Mutating a helical minibinder against a CBS domain-containing protein from Bacilli

The target is a CBS domain-containing protein from Bacilli, possibly a single domain of it, with this sequence: MELTKRQETIIDIVKSHGPITGERIAEMLSLTRATLRPDLSILTMAGFVEARPRVGYFYSGKKNADLFGDVLSRMRISDYQSVPIAVQETISVYDATVTMFMEDVGSLIVLKERYLQGVVSRKDLLKVAIGGGNIHEIPVNLAMTRLPNVVTVSSEASLYDAAVLMMRHQVDSLPVIPTKSAAGTNVEVVGRVSKTTITRAFVELGQYREV

The starting design is a 75-residue minibinder: MAEDFTPEEMEELDRSFWRWMEAFIDLSNLLARTDGDFTPEEMEEYERLLRRYRREAAEFYRLLREARRAARRRR

In silico complex, binder last:
Amino acid sequence: MELTKRQETIIDIVKSHGPITGERIAEMLSLTRATLRPDLSILTMAGFVEARPRVGYFYSGKKNADLFGDVLSRMRISDYQSVPIAVQETISVYDATVTMFMEDVGSLIVLKERYLQGVVSRKDLLKVAIGGGNIHEIPVNLAMTRLPNVVTVSSEASLYDAAVLMMRHQVDSLPVIPTKSAAGTNVEVVGRVSKTTITRAFVELGQYREV
Amino acid sequence: MAEDFTPEEMEELDRSFWRWMEAFIDLSNLLARTDGDFTPEEMEEYERLLRRYRREAAEFYRLLREARRAARRRR
């Protein structure tokens, strides 16, 4: 298992200054507590440090080969993303449902020309279908989650970042956008990452790293 | 060298992996909100979540080994 430079620095701090709180570690590194949360969680679950009530972090020195958070943090979305599966905002709910079924995906990216407008899920389409309207005539943009409520991820982020967003926002996939984003401008989608993308990437990397 | 898993094998691995990921994120959230200063109740929750994390990890690797073994037999 390979640690980041920051994670190694945190371990050294805990070795030298433990027991120490996460807030004190953040102060020493001139970072925020929020910035360090993922690192402290990974190091604790990996067994490098232990958290104790009312005391803080101790150096443990134990290791845990099951730490996938560290593995996923090293995997770039740009290396694992798939082509976006997208439809235009004006197609019918019926046609979107057919596309979702034929492409075997749980959600579709909804575009106006090449620009992101929303995301529609299998659940969204089902709700409209049950509602009794003519799904051949209802455009998908009436069923979708619209900007600015769409959760996206940068192509330069990690698969771990994508996993956290998927769990936090209860979504199974994310549109991938370029890192640069200007407020009030149209955003092109450059890819898609899903829960299955992450699982498959982890399985493939485990073959190379466990040797 | 890529593994050729059936759709059923991949679905099972996917569900198991995401149960493991959920356990990981629950632990991470607890650690983030406690700042290393656990109450006794929080320490008990931490130990429970850690056991769940380890159990889900073991189940995932068990399923992965079974899927890899089955894939080799299909060659």
């Amino acid at each position: 298992m390979e640690l980041t430079k920051r994670q190694e620095t945190i371990i050294d701090i805990v070795k030298s200054h433990g027991p120490i709180t996460g807030e004190r570690i953040a102060e020493m590194l001139s970072l925020t507590r929020a910035t360090l949360r993922p690192d402290l969680s990974i190091l604790t679950m990996a067994g490098f440090v232990e958290a104790r009530p009312r005391v803080g972090y101790f150096y443990s020195g134990k290791k845990n080969a099951d730490l996938f958070g560290d593995v996923l943090s090293r995997m770039r979305i740009s290396d694992y993303q798939s082509v976006p599966i997208a439809v235009q905002e004006t197609i019918s709910v019926y046609d979107a449902t057919v596309t979702m079924f034929m492409e075997d995906v749980g959600s579709l990216i909804v575009l106006k020309e090449r620009y992101l407008q929303g995301v529609v899920s299998r659940k969204d389409l089902l709700k409209v279908a049950i509602g009794g309207g003519n799904i051949h005539e209802i455009p998908v943009n009436l069923a979708m989650t619209r900007l600015p409520n769409v959760v996206t991820v940068s192509s330069e982020a990690s698969l771990y970042d994508a996993a956290v967003l998927m769990m936090r926002h209860q979504v199974d996939s994310l549109p991938v956008i370029p890192t640069k984003s200007a407020a009030g401008t149209n955003v092109e989608v450059v890819g898609r990452v899903s829960k299955t993308t992450i699982t498959r990437a982890f399985v493939e990397l485990g073959q190379y790293r466990e040797v | 060298m890529a593994e050729d898993f059936t759709p059923e094998e991949m679905e099972e691995l996917d569900r198991s992996f995401w149960r493991w990921m959920e356990a990981f994120i629950d632990l991470s959230n607890l650690l983030a909100r406690t700042d290393g200063d656990f109450t006794p109740e929080e320490m008990e929750e931490y130990e429970r979540l850690l056991r769940r994390y380890r159990r889900e990890a073991a189940e995932f690797y068990r399923l992965l080994r079974e899927a890899r073994r089955a894939a080799r037999r299909r060659r």

The site is mostly helical and largely nonpolar. The binder's first helix lays Phe17, Trp18, Trp20, Met21 and Phe24 across a target surface that includes Phe68, Tyr160, Ala163, Met167, Ile198 and Phe202, while binder Asp14 hydrogen-bonds to target Thr196 and Thr199. The second helix reaches target Phe202 and Val203. All structures and binding effects described here come from computation, and experiments would be needed to confirm them. Each candidate is built on the working design, the best so far, and compared with it.

The first candidate changes methionine 21 to tryptophan, leucine 27 to isoleucine, tyrosine 46 to leucine and arginine 68 to serine, and it scores below the starting design, which stays in place. Trp21 keeps the methionine's contacts with target Phe68 and Ala163 and adds Leu72, Tyr160 and Met167. Ile27 still meets target Met45, Leu46 finds Pro38 and Ile42, and Ser68 lacks the arginine's hydrogen bond to the Val203 backbone. The pose shifts: binder Glu47 gains a salt bridge to target Arg37, but binder Trp18, Phe24 and Ile25 each lose some packing. The large indole may displace its neighbours, though no single mutation can be blamed.

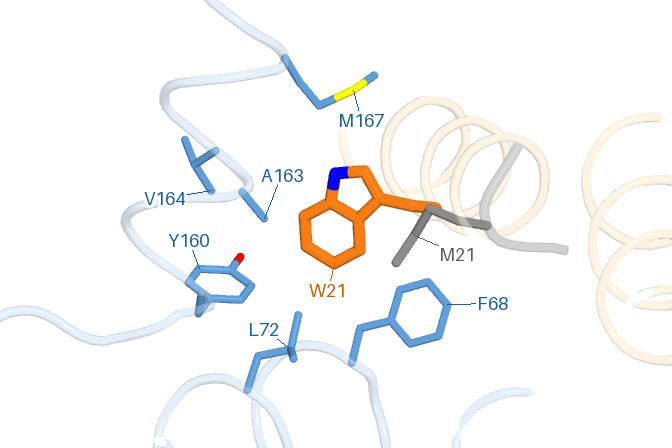
Methionine 21 to tryptophan near target Phe68, Tyr160 and Met167, with the old side chain gray, the new one orange and target residues blue. These views use one predicted model apiece and draw its polar contacts as dashes; the text counts only contacts that most of the models share.

Mutating phenylalanine 38 to tryptophan leaves the modelled interaction about the same. Neither ring holds a steady contact with the target from this loop position, so the extra bulk seems to go unused. Phe38 stays.

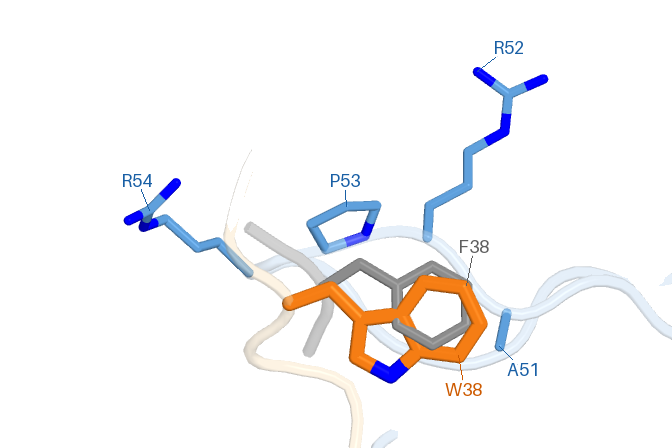
Phenylalanine 38 to tryptophan, with target Ala51, Arg52, Pro53 and Arg54.

With methionine 1 changed to serine, the modelled interaction gets stronger, and this candidate becomes the working design. The methionine has no lasting target contact and the serine only grazes target Gln207, while binder Arg68 loses its hydrogen bond to the Val203 backbone. These contacts do not account for the gain.

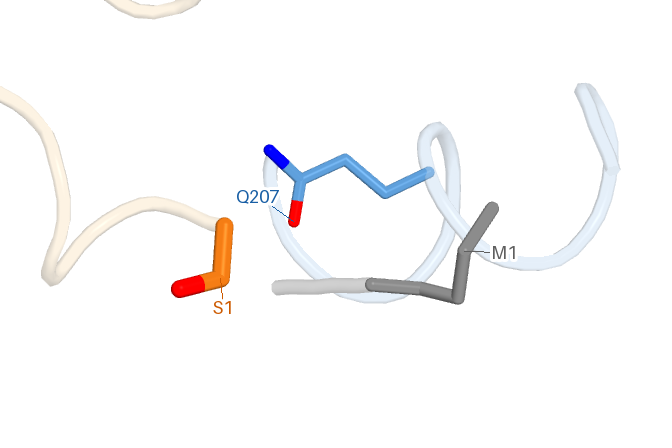
Methionine 1 to serine beside target Gln207, with the old binder overlaid on the new pose.

Changing tyrosine 61 to phenylalanine scores level with the working design and is not kept. On the second helix, the tyrosine brushes target Ala65, Asp66 and Phe202, whereas the phenylalanine packs against Phe202. The hydroxyl appears dispensable here, and the firmer ring contact brings no clear benefit.

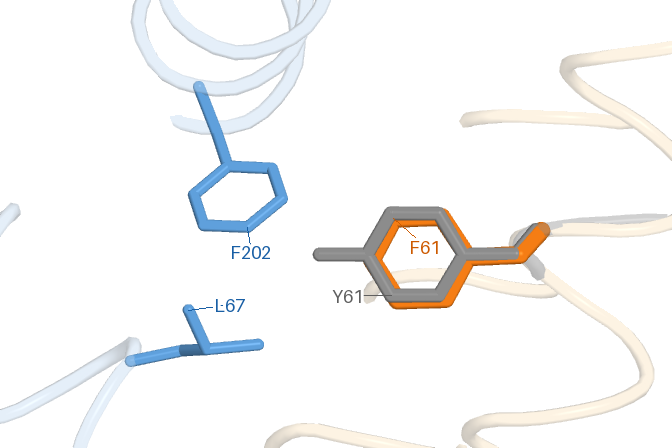
Tyrosine 61 to phenylalanine near target Leu67 and Phe202, with the old binder overlaid on the new pose.

The next candidate, phenylalanine 24 to tyrosine, scores above the working design and replaces it. The phenylalanine lies against target Leu67, Phe68 and Tyr160. In a shifted pose, the tyrosine keeps Phe68 and Tyr160, trades Leu67 for Met45 and hydrogen-bonds to the backbone of Gly69. The likely advantage is that tyrosine preserves the aromatic packing while offering a polar group to the target's main chain.

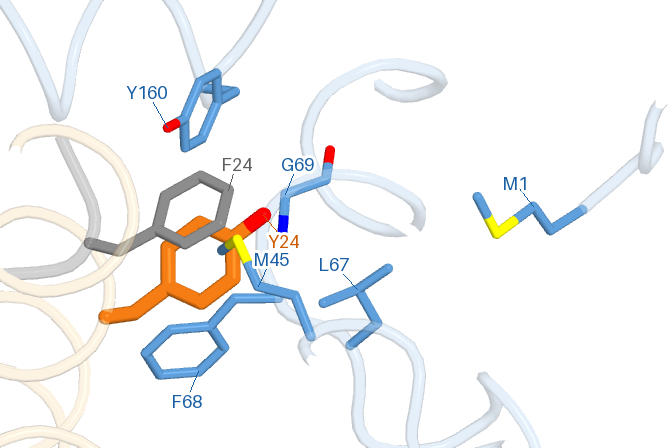
Phenylalanine 24 to tyrosine among target Met45, Phe68, Gly69 and Tyr160.

Combining tryptophan 18 to glutamate, glycine 36 to leucine, aspartate 37 to valine and phenylalanine 38 to glutamate makes the modelled interaction much weaker, and the candidate is dropped. Trp18 packs against target Ala163, Met166, Met167, Lys195 and Ile198, and hydrogen-bonds to Thr199 and the Lys195 backbone. Glu18 forms a salt bridge with Lys195 and still touches Met167, but gives up the rest. The pose moves, and the binder's loop loses its hold on target Arg37, including the salt bridge from Asp37. Instead, Leu36 meets target Ala51, Val37 lies along Arg54, Gly56 and Tyr57, and Glu38 grazes Arg33. Replacing an indole with a charge in a nonpolar pocket is a plausible cause, but its cost cannot be separated from that of the loop changes.

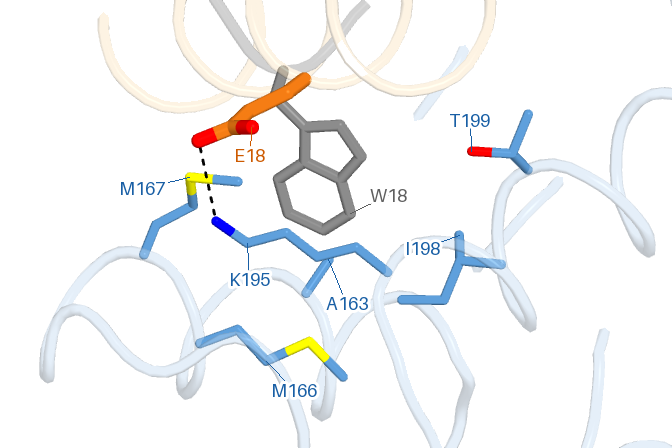
Tryptophan 18 to glutamate, with target Ala163, Met166, Met167, Lys195, Ile198 and Thr199.

Tryptophan 20 to tyrosine, paired with tyrosine 24 to leucine, scores far below the working design and is not carried forward. Tyr20 keeps target Phe68 but misses Phe202, which the tryptophan reaches. Leu24 touches target Leu67 and Phe68, losing Met45, Tyr160 and the hydrogen bond to Gly69. Both side chains around Phe68 shrink at once, so either or both may be responsible.

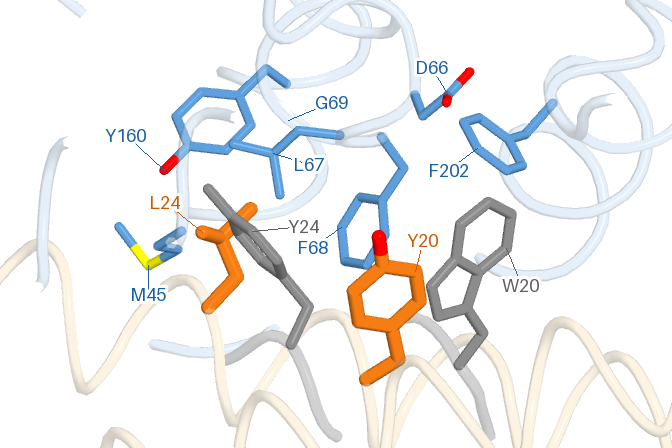
Tryptophan 20 to tyrosine and tyrosine 24 to leucine, with target Met45, Phe68, Gly69, Tyr160 and Phe202.

When tyrosine 46 goes to isoleucine, the modelled interaction gets weaker, so Tyr46 remains. This second-helix residue switches its packing from target Thr44 to Ile42, and the pose shifts. Binder Tyr24 leaves target Met45 and, along with Leu27, contacts the target's Met1. The tyrosine at 46 may help seat the binder, a reading that also fits the earlier candidate with leucine here.

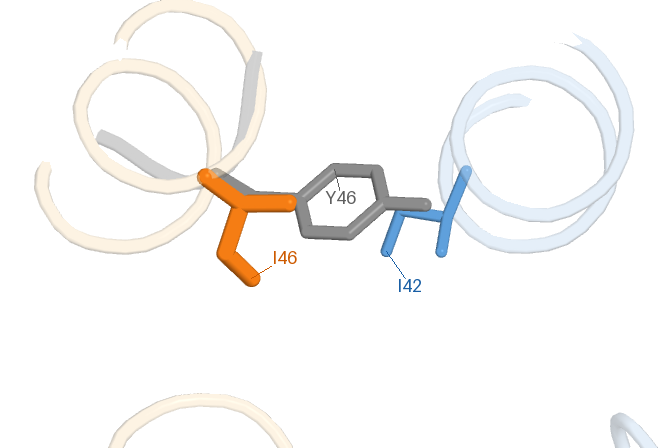
Tyrosine 46 to isoleucine near target Ile42, with the old binder overlaid on the new pose.

Aspartate 14 to glutamate together with tyrosine 53 to tryptophan makes no clear difference to the modelled interaction, and the working design is unchanged. The longer Glu14 reaches target Lys195 and keeps the hydrogen bond to Thr196, but loses the one to Thr199. Trp53 rests on target Met45, where the tyrosine only skims Leu67 and Phe68. Binder Ala2 gains packing on target Glu204 as Met10 loses Thr199. The gains and losses may simply cancel.

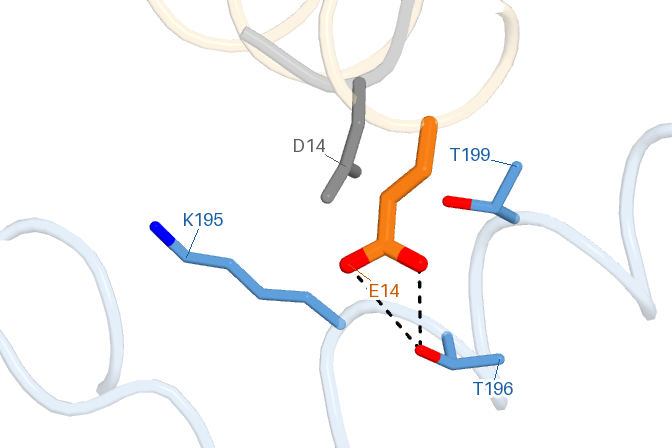
Aspartate 14 to glutamate beside target Lys195, Thr196 and Thr199.

A candidate carrying tyrosine 24 to leucine, phenylalanine 38 to glutamine, tyrosine 61 to asparagine and leucine 64 to valine scores far below the working design and is set aside. In the altered pose, Leu24 retains only target Phe68. Gln38 loses the ring's packing on target Arg37, Asn61 makes no steady contact, and Val64 only grazes Val203, which the leucine packs against. Contact thins at every mutated position, so the loss may be shared, although Leu24 again accompanies a large drop.

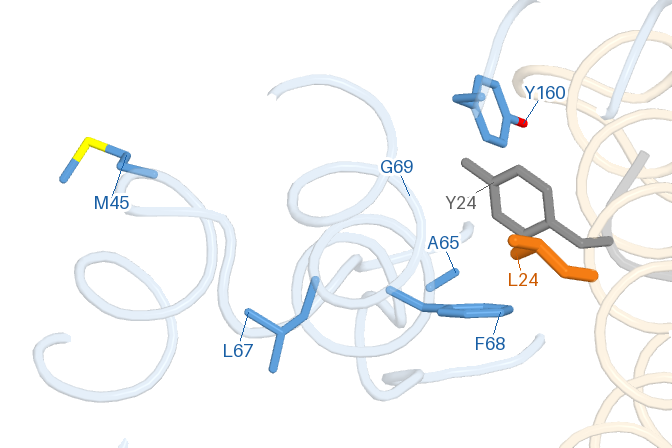
Tyrosine 24 to leucine, with target Met45, Phe68, Gly69 and Tyr160.

Mutating arginine 68 to glutamate weakens the modelled interaction, and the arginine is retained. It makes only glancing contact with target Val203, Gly206 and Gln207, and the glutamate keeps just Gln207. The pose shifts, and binder Asp14 loses packing on target Thr199. Such light contacts explain little, but a negative charge may sit poorly near target Glu210 and the backbone carbonyls at the end of the helix.

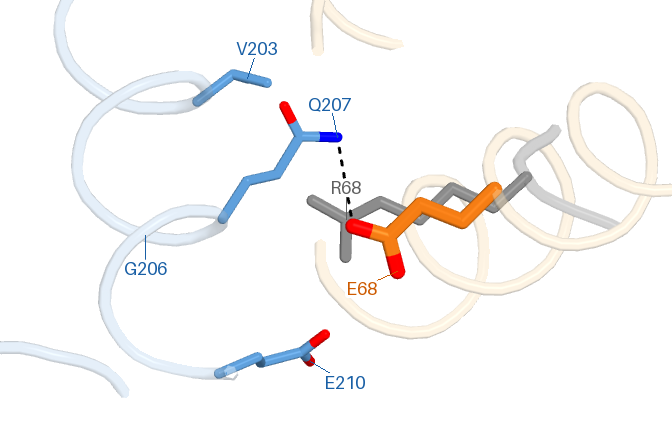
Arginine 68 to glutamate near target Val203, Gly206, Gln207 and Glu210.

The modelled interaction is essentially unchanged by arginine 54 to histidine, which is not adopted. The binder's arginine forms a salt bridge with target Glu50, and the histidine has no steady target contact. That salt bridge seems to be worth little, as is common for charge pairs that must compete with water.

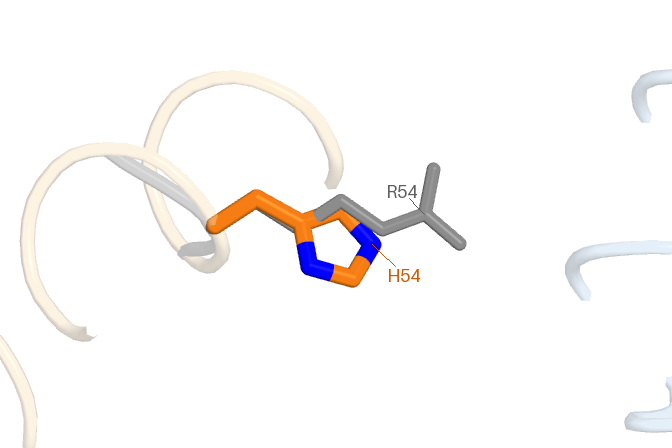
Arginine 54 to histidine, with the old binder overlaid on the new pose and no target residue close enough to draw.

Aspartate 37 to glutamate scores on a par with the working design, so the aspartate stays. The binder's loop gives up its salt bridge to target Arg37, and the longer side chain lies against target Arg54. The loop apparently tolerates a change of partner.

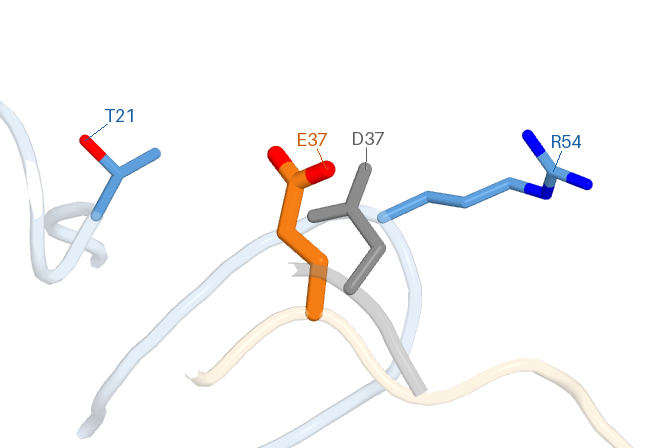
Aspartate 37 to glutamate near target Thr21 and Arg54, with the old binder overlaid on the new pose.

Returning serine 1 to methionine while changing tyrosine 24 to leucine leaves the modelled interaction far weaker, and neither mutation is kept. Binder Met1 loses the serine's light touch on target Glu204 and Gln207. The pose shifts, and Leu24 is again left with Phe68 alone. Undoing the serine probably costs something, but Leu24 has now appeared in large drops alongside different partners. Although it is never tested alone, this strongly suggests that leucine lacks the reach and hydrogen bonding that suit this position.

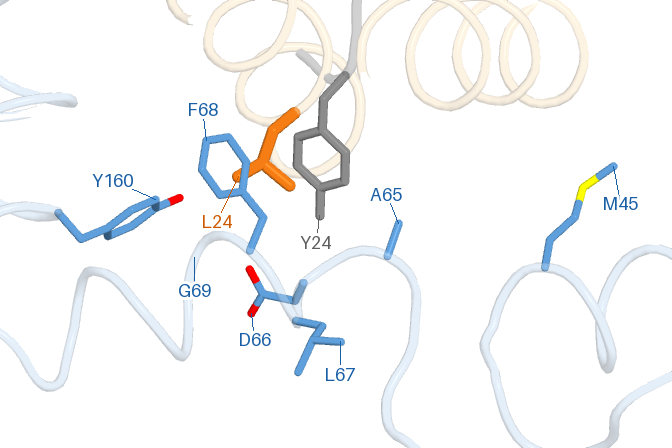
Tyrosine 24 to leucine, with target Met45, Leu67, Phe68, Gly69 and Tyr160.

Alanine 2 to valine, combined with aspartate 14 to glutamate, scores above the working design, and both mutations are carried forward. The alanine barely reaches target Arg200, Val203 and Glu204. The branched valine packs against each of them, and its backbone hydrogen-bonds to Glu204. Glu14 again adds Lys195 and loses the Thr199 hydrogen bond, and in the shifted pose binder Met10 leaves Thr199 and Arg200. Since Glu14 brought no gain when paired with Trp53, the valine is the likelier contributor, though it is not isolated.

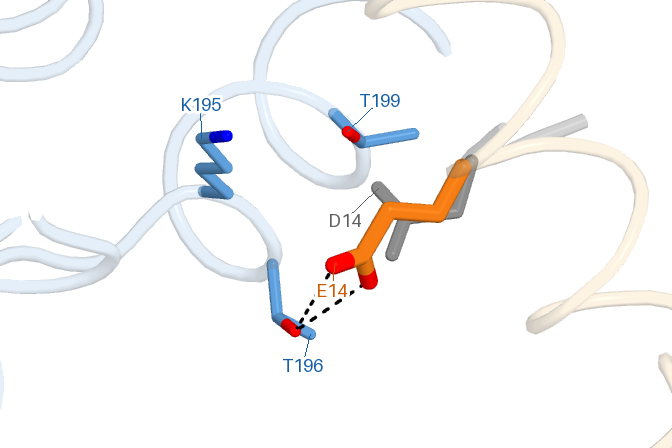
Aspartate 14 to glutamate, with target Lys195, Thr196 and Thr199.

With tryptophan 20 to arginine, asparagine 29 to aspartate, alanine 57 to lysine and tyrosine 61 to phenylalanine, the modelled interaction gets stronger, and the candidate becomes the working design. Arg20 gives up target Phe202 but keeps Phe68, forms a salt bridge with Asp66 and hydrogen-bonds to the Val211 backbone. Positions 29 and 57 previously have no steady contact; now Asp29 pairs with target Arg168 and Lys57 with Asp66. The ring at 61 moves from target Tyr208 and Arg209 to Glu210 and Val211. As the pose shifts, binder Ser1 gains a backbone hydrogen bond to Gln207, Phe5 packs on Val203 and Phe17 on Leu72, while Glu14 leaves Lys195. Matching charges around the nonpolar core is a plausible explanation, but the credit belongs to the set.

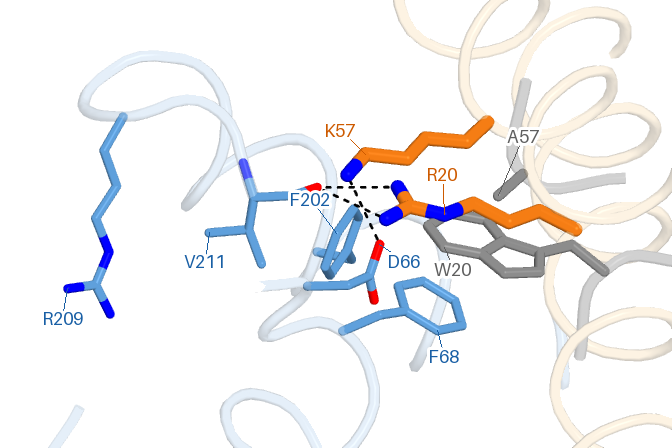
Tryptophan 20 to arginine and alanine 57 to lysine, with target Asp66, Phe68, Phe202 and Val211.

That candidate is the best design overall. It scores far above the start and has a confidently predicted interface, carrying Ser1, Val2, Glu14, Arg20, Tyr24, Asp29, Lys57 and Phe61. Its sequence is: SVEDFTPEEMEELERSFWRRMEAYIDLSDLLARTDGDFTPEEMEEYERLLRRYRREKAEFFRLLREARRAARRRR

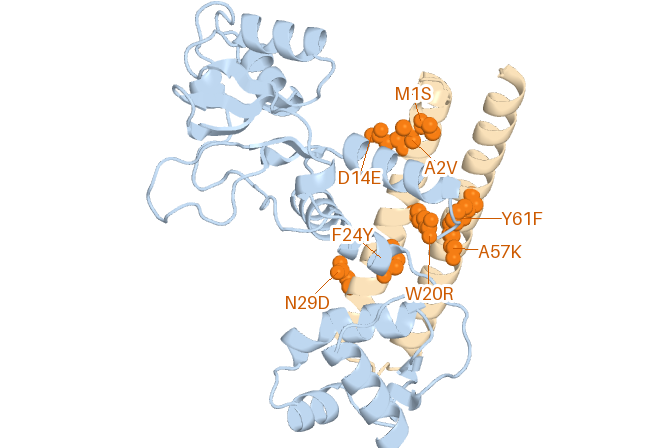
The final complex, with the target pale blue, the binder pale orange and the side chains that differ from the start as orange spheres.

The predictions favor a binder whose first helix carries the interface with large nonpolar side chains. Phe17 covers target Phe68, Leu72, Ile198 and Phe202, Trp18 fills the pocket between Met166, Met167, Lys195 and Ile198, and Met21 sits against Phe68 and Ala163. Position 24 is best served by tyrosine, spanning target Met45, Phe68, Gly69 and Tyr160. Around this core, the favored design places positive charges at 20 and 57 toward target Asp66 and a negative charge at 29 toward Arg168. It also has serine at 1, valine at 2 against the helix bearing target Val203, and an acid at 14 by Thr196. The individual changes tried at 37, 38, 54 and 61 make little difference. The predictions argue against isoleucine at 46, glutamate at 68 and leucine at 24, and, less certainly because they are seen only in combinations, against glutamate at 18 and tryptophan at 21.